The target was a bacterial 6,7-dimethyl-8-ribityllumazine synthase.

Target sequence: MKTIEGDLTATTARFAIVAGRFNGFVVESMVTAAVDTLRRHGVDENSITLVRVPGAFELPIAVGKIIDQRNVDAVITLGAVIRGSTPHFEYVASQCASGIAAISRETGVPVSFGVLTTETIEQAIERAGTKMGNKGVDAAMTALEMVSLLRQLE

Starting minibinder: QSYYEEIYAYYKKQAKEARKIIEKYEEDEDADEEEKKVLGEMYETALKQLSEEEKRLEEYEEEEERR

All structures and binding outcomes described here were computed rather than measured.

## Round 1: positions 24, 39, 42 and 46

K24R+L39Y+M42V+A46Y was expected to bind far more weakly than the starting sequence, which served as the working design. Originally, M42 of binder helix 2 lay against target F25, V26, I125 and A128, and A46 also met F25. The variant could not be placed reliably. Valine may have been too short for this hydrophobic patch, or tyrosine too bulky beside it.

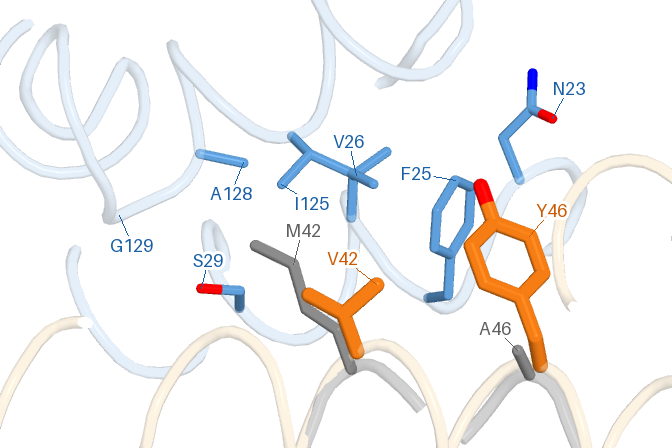
M42V and A46Y near target F25, V26 and I125, laid onto the earlier pose, with old side chains gray, new ones orange and target residues blue. Only one of the repeated predictions is pictured each time, with dashes for its possible hydrogen bonds; the text goes by what most predictions agree on, which may be fewer bonds.

## Round 2: positions 39 and 42

L39N+M42V was predicted to make the binder much less potent. Again, no dependable binding geometry emerged. Asparagine put a polar group where leucine had touched target T130, and the recurrence of M42V suggested, without proving, that methionine's reach mattered.

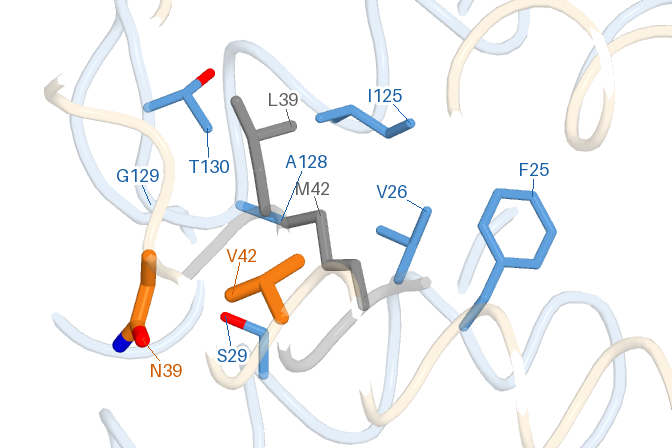
M42V and L39N near target F25, I125 and T130.

## Round 3: positions 11, 17, 35 and 49

Y11I+E17Y+E35L+Q49D was classed in the predictions as strongly affinity-lowering. The binder's new Y17 hydrogen-bonded to target E122, but I11 gave up the contact with target F22. Aspartate, shorter than glutamine, lost position 49's hydrogen bonds to the backbone of target R21 and G24. Binder A46 also parted from target F25, so the losses were spread over both helices.

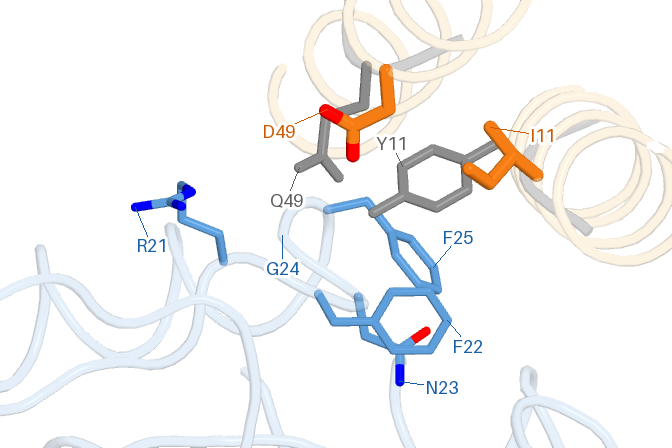
Q49D and Y11I beside target R21 through F25.

## Round 4: positions 11 and 39

Y11L+L39F was expected to bind much less tightly than the working design. Leucine did not maintain tyrosine's contact with target F22, while the larger F39 kept target T130 and reached I125. This exchange of contacts did not readily explain so large a drop.

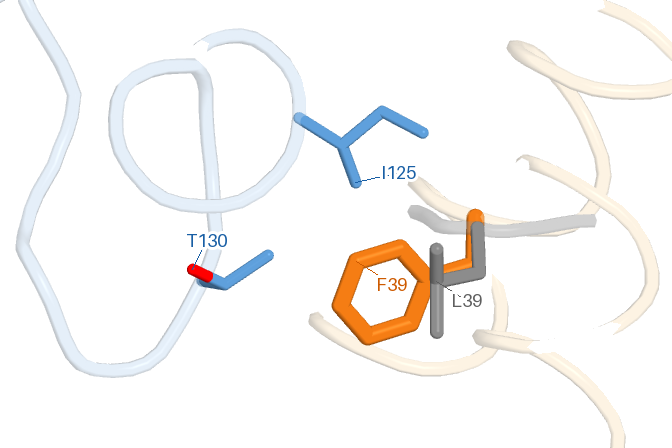
L39F beside target I125 and T130.

## Round 5: positions 10, 17, 35 and 38

Y10H+E17S+E35Q+V38L reduced the binder's predicted potency sharply. In binder helix 1, histidine retained tyrosine's hydrogen bond to target N23 and added one to the S85 backbone. The other new side chains kept their target partners, I121, T130 and G129, leaving no evident cause.

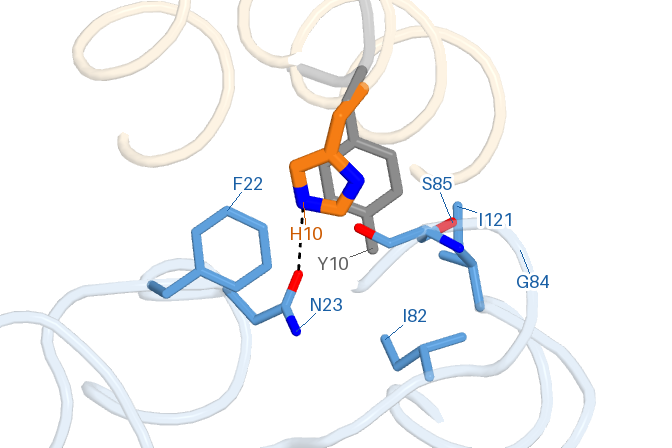
Y10H among target F22, N23 and S85.

## Round 6: positions 24, 25, 35 and 42

K24A+Y25E+E35Y+M42P was computed to be severely affinity-lowering. Its position on the target was uncertain. Proline lacks the backbone NH needed for helical hydrogen bonding, so M42P may have distorted binder helix 2 as well as vacating the hydrophobic patch, although the other substitutions could have contributed.

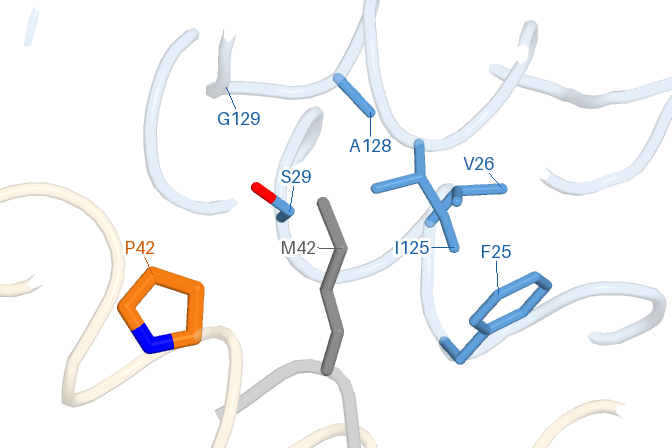
M42P near target F25, V26 and I125, laid onto the earlier pose.

## Round 7: positions 21 and 39

I21R+L39V was expected to hold the target far more weakly. The arginine preserved isoleucine's packing against target E122 and I125 and formed salt bridges with E122 and E126, while valine still touched T130. The contacts alone did not account for the result, but exposed salt bridges often barely repay the cost of shedding water.

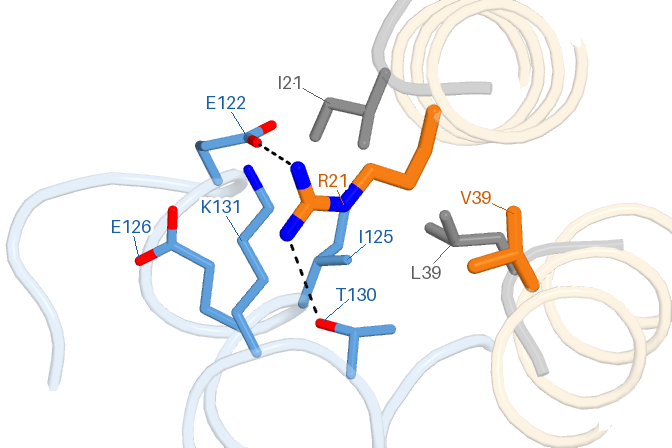
I21R and L39V near target E122, I125, E126 and T130.

## Round 8: positions 13, 21, 42 and 46

K13L+I21R+M42W+A46Y left the binder much less potent in the prediction. No trustworthy complex was obtained. Binder positions 42 and 46, a helical turn apart, had both faced target F25, and large rings at both may have crowded it. I21R had also appeared in a poor variant already.

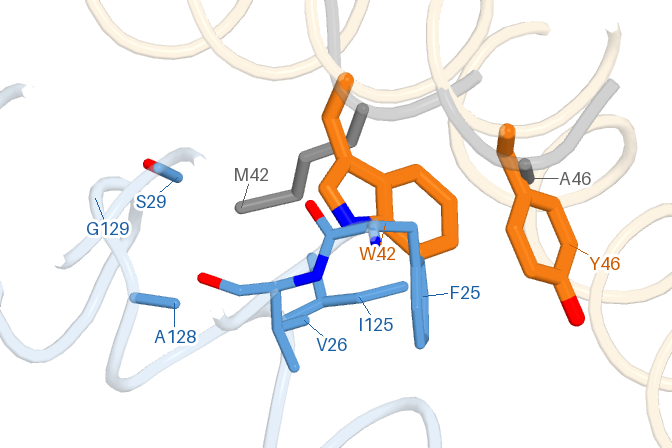
M42W and A46Y near target F25, V26 and I125, laid onto the earlier pose.

## Round 9: positions 11, 24, 35 and 45

Y11I+K24R+E35H+T45S was predicted to be roughly affinity-preserving, and was not carried forward. Binder R24 formed a salt bridge with target E122, which lysine had only grazed, H35 hydrogen-bonded to the target T130 backbone, and S45 stayed against target F25. These gains may have offset the loss of position 11's contact with target F22 and of binder Q49's hydrogen bonds. Neither interaction was evidently indispensable.

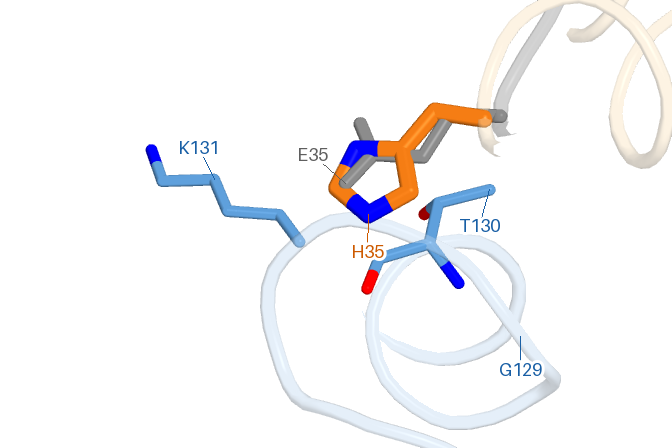
E35H beside target G129, T130 and K131.

## Round 10: positions 7, 14, 21 and 49

I7S+Q14F+I21L+Q49M was expected to bind far less tightly than the working design. Phenylalanine traded glutamine's hydrogen bond to target N23 for broad packing on F25, V26, I121 and I125, and M49 packed without hydrogen bonding. Meanwhile binder Y11, L39 and M42 lost touch with target F22, T130 and F25, respectively. The ring may have intruded on the patch at its neighbors' expense.

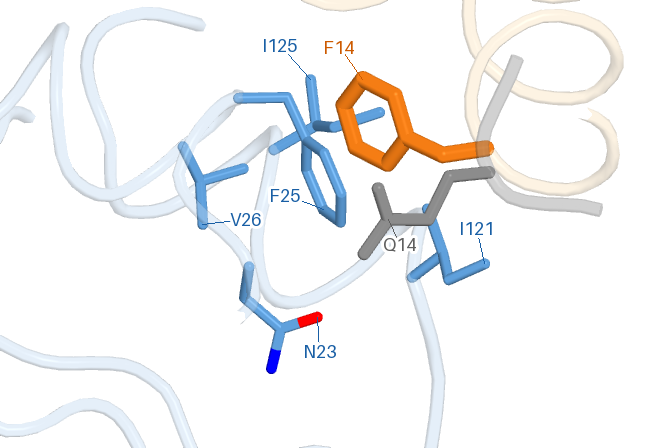
Q14F among target F25, V26, I121 and I125.

## Round 11: positions 38 and 42

V38Y+M42I cut the binder's modelled potency steeply. Tyrosine met only target G129, as valine had. Isoleucine retained target F25 and I125 but lost V26 and A128, suggesting that a branched side chain covered the patch less fully than flexible methionine, although V38Y could have shared responsibility.

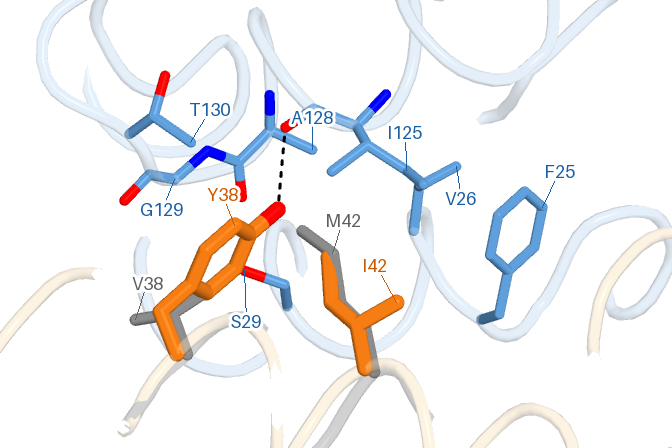
M42I and V38Y near target F25, V26, I125 and G129.

## Round 12: positions 10, 18, 39 and 46

Y10E+A18Q+L39K+A46G emerged from the calculation as strongly affinity-lowering. The model could not settle on an arrangement. Charges replaced the ring that had rested on target F22, N23 and S85 and the leucine on T130, while glycine tends to loosen helices. Any of these might have contributed.

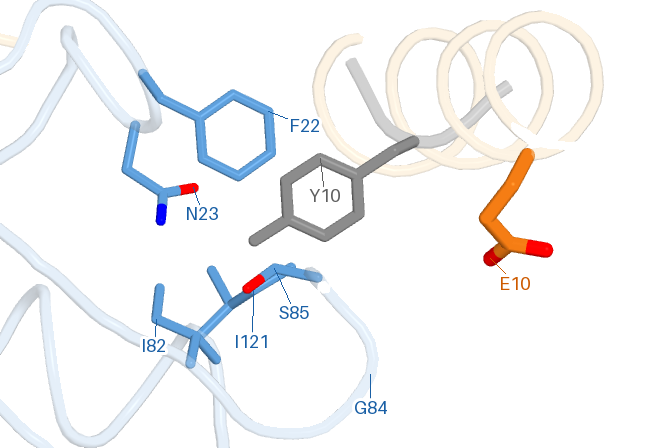
Y10E near target F22, N23 and S85, laid onto the earlier pose.

## Round 13: positions 21 and 24

I21H+K24N was expected to bind much more weakly. Histidine kept isoleucine's target partners, E122 and I125, and asparagine lost only lysine's glancing contact with E122. Together with I21R, this hinted that polar groups suited the surface of I125 poorly, although the contacts showed no clear defect.

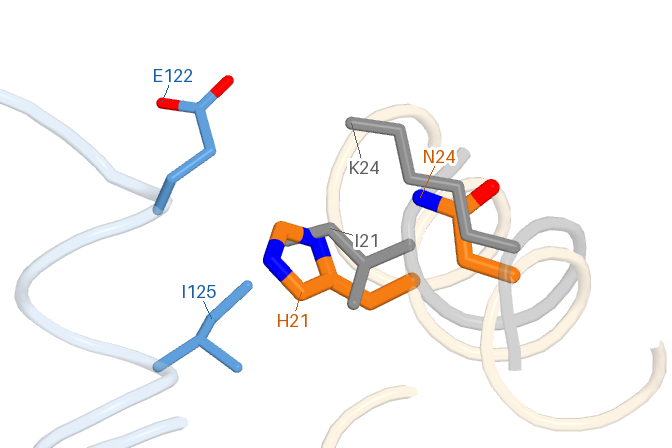
I21H and K24N beside target E122 and I125.

## Round 14: positions 14 and 49

Q14A+Q49E made the binder more potent in the prediction, and became the working design. Alanine surrendered the hydrogen bond to target N23 but still touched F25. Binder Y11 now hydrogen-bonded to the target N23 backbone, while binder I7 and Y10 gained packing on target F22 and I121, as though the smaller residue let helix 1 settle closer.

At position 49, the backbone hydrogen bonds shifted from target R21 and G24 to G24 and F25. These begin a target helix, where free NH groups and the helix dipole generally favor a carboxylate. Both explanations were plausible, and neither substitution was tested alone.

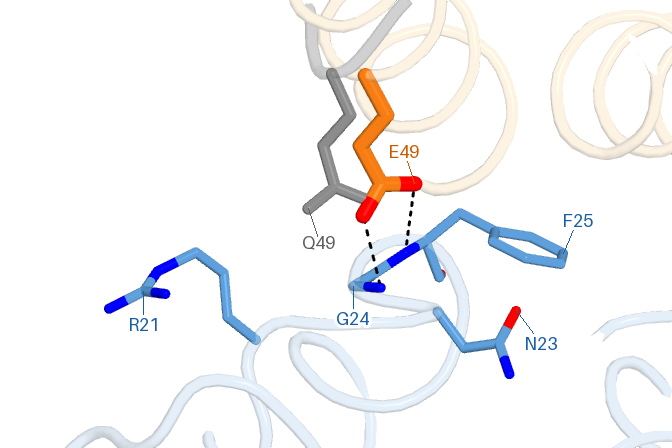
Q49E beside target R21, G24 and F25.

## Round 15: positions 13, 39, 42 and 49

K13P+L39I+M42Q+E49K was computed to be heavily affinity-lowering relative to the new working design. No reliable pose was found. Proline threatened binder helix 1, glutamine brought an amide to the hydrophobic patch, and lysine could not accept hydrogen bonds from the target backbone at G24 and F25.

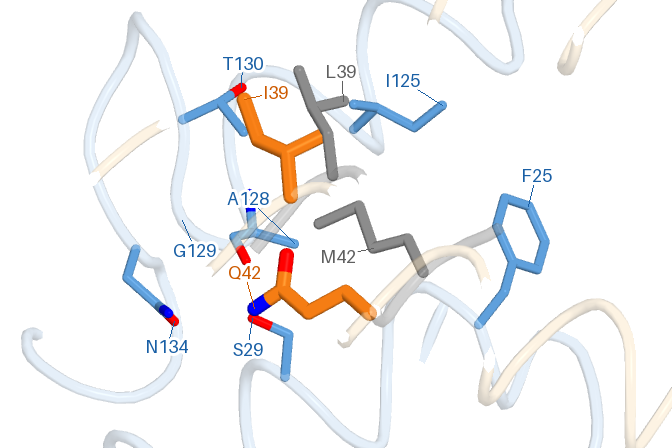
M42Q and L39I near target F25, I125 and T130, laid onto the earlier pose.

## Round 16: positions 13 and 17

K13Y+E17Q was expected to bind about as tightly as the working design, and was not retained. Both positions touched target I121 before and after, suggesting that this contact needed some hydrocarbon surface more than a particular charge.

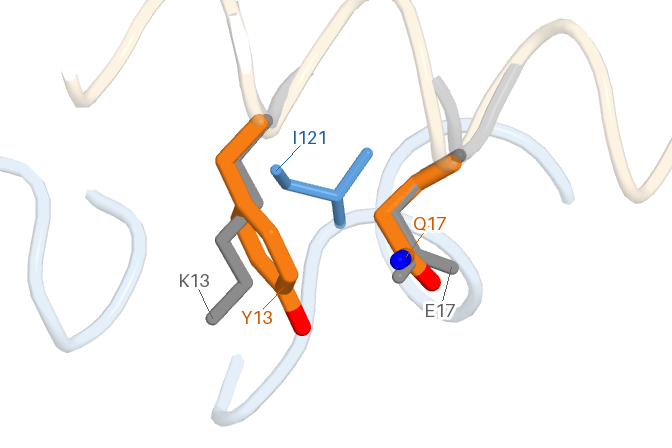
K13Y and E17Q beside target I121.

## Round 17: positions 10, 27, 53 and 65

Y10H+E27A+E53W+E65A raised the binder's predicted potency, and became the working design. Histidine kept the hydrogen bond to target N23 and the packing on S85 and I121, but relinquished F22 and G84. Binder A14 gained contact with target I121. The replaced glutamates had no persistent target contacts, nor did their successors, so any effect was presumably indirect, through charge or helix stability. Y10H had also been part of the poor variant of round 5 and could not be credited by itself.

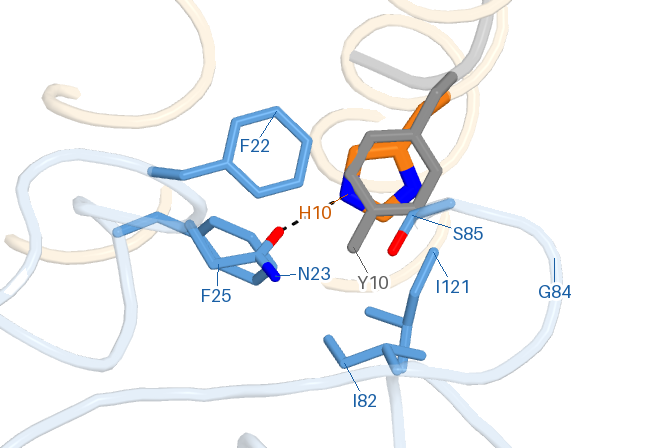
Y10H near target N23, S85 and I121.

## Round 18: positions 13, 35, 46 and 49

K13Q+E35K+A46S+E49R was predicted to be strongly affinity-lowering, and was discarded. Q13 and K35 kept their contacts with target I121 and T130, but serine scarcely reached target F25. Arginine hydrogen-bonded to the target R21 backbone in place of G24 and F25. As with E49K, losing the acceptor at the helix's start was a plausible cause.

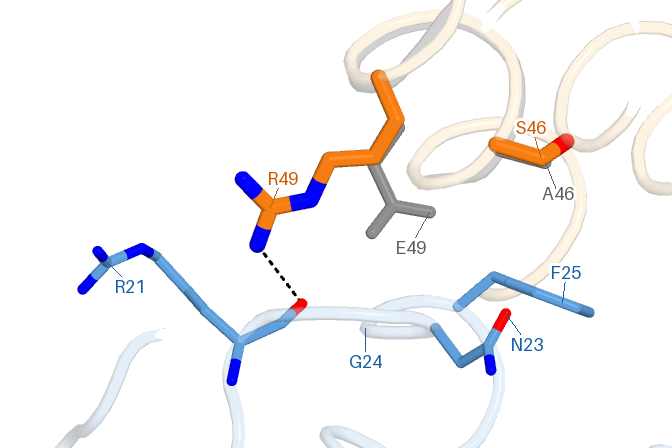
E49R and A46S beside target R21, G24 and F25.

## The final design and the target's preferences

The best design, from round 17, carried Y10H+Q14A+E27A+Q49E+E53W+E65A. It was predicted to bind far more tightly than the start, with a confidently modelled interface.

Final sequence: QSYYEEIYAHYKKAAKEARKIIEKYEADEDADEEEKKVLGEMYETALKELSEWEKRLEEYEEEEARR

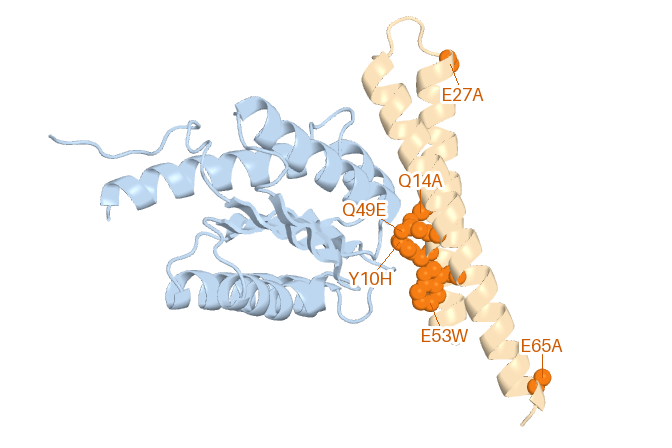
The final complex, with the target pale blue, the binder pale orange and side chains that differ from the start as orange spheres.

Although no substitution was tested alone, the predictions favored a long, flexible, nonpolar residue at binder position 42, covering target F25, V26, I125 and A128. Every variant that replaced this methionine fared much worse. Around it they favored alanines at binder positions 14 and 46 against target F25, isoleucine at 21 against target I125, and valine at 38 and leucine at 39 along target G129 and T130.

The favored polar anchors were glutamate at binder position 49, bonded to the target backbone at G24 and F25, and a hydrogen-bonding ring, histidine or tyrosine, at position 10 beside target N23. Binder Y11 added packing and a backbone hydrogen bond there, while positions 13, 17, 24 and 35 tolerated some change.

The predictions argued against helical prolines, bulky rings at binder positions 14, 42 and 46, polar replacements at 21, and positive charge at 49. They favored keeping the fit around target F25 and I125 over adding contacts at the rim.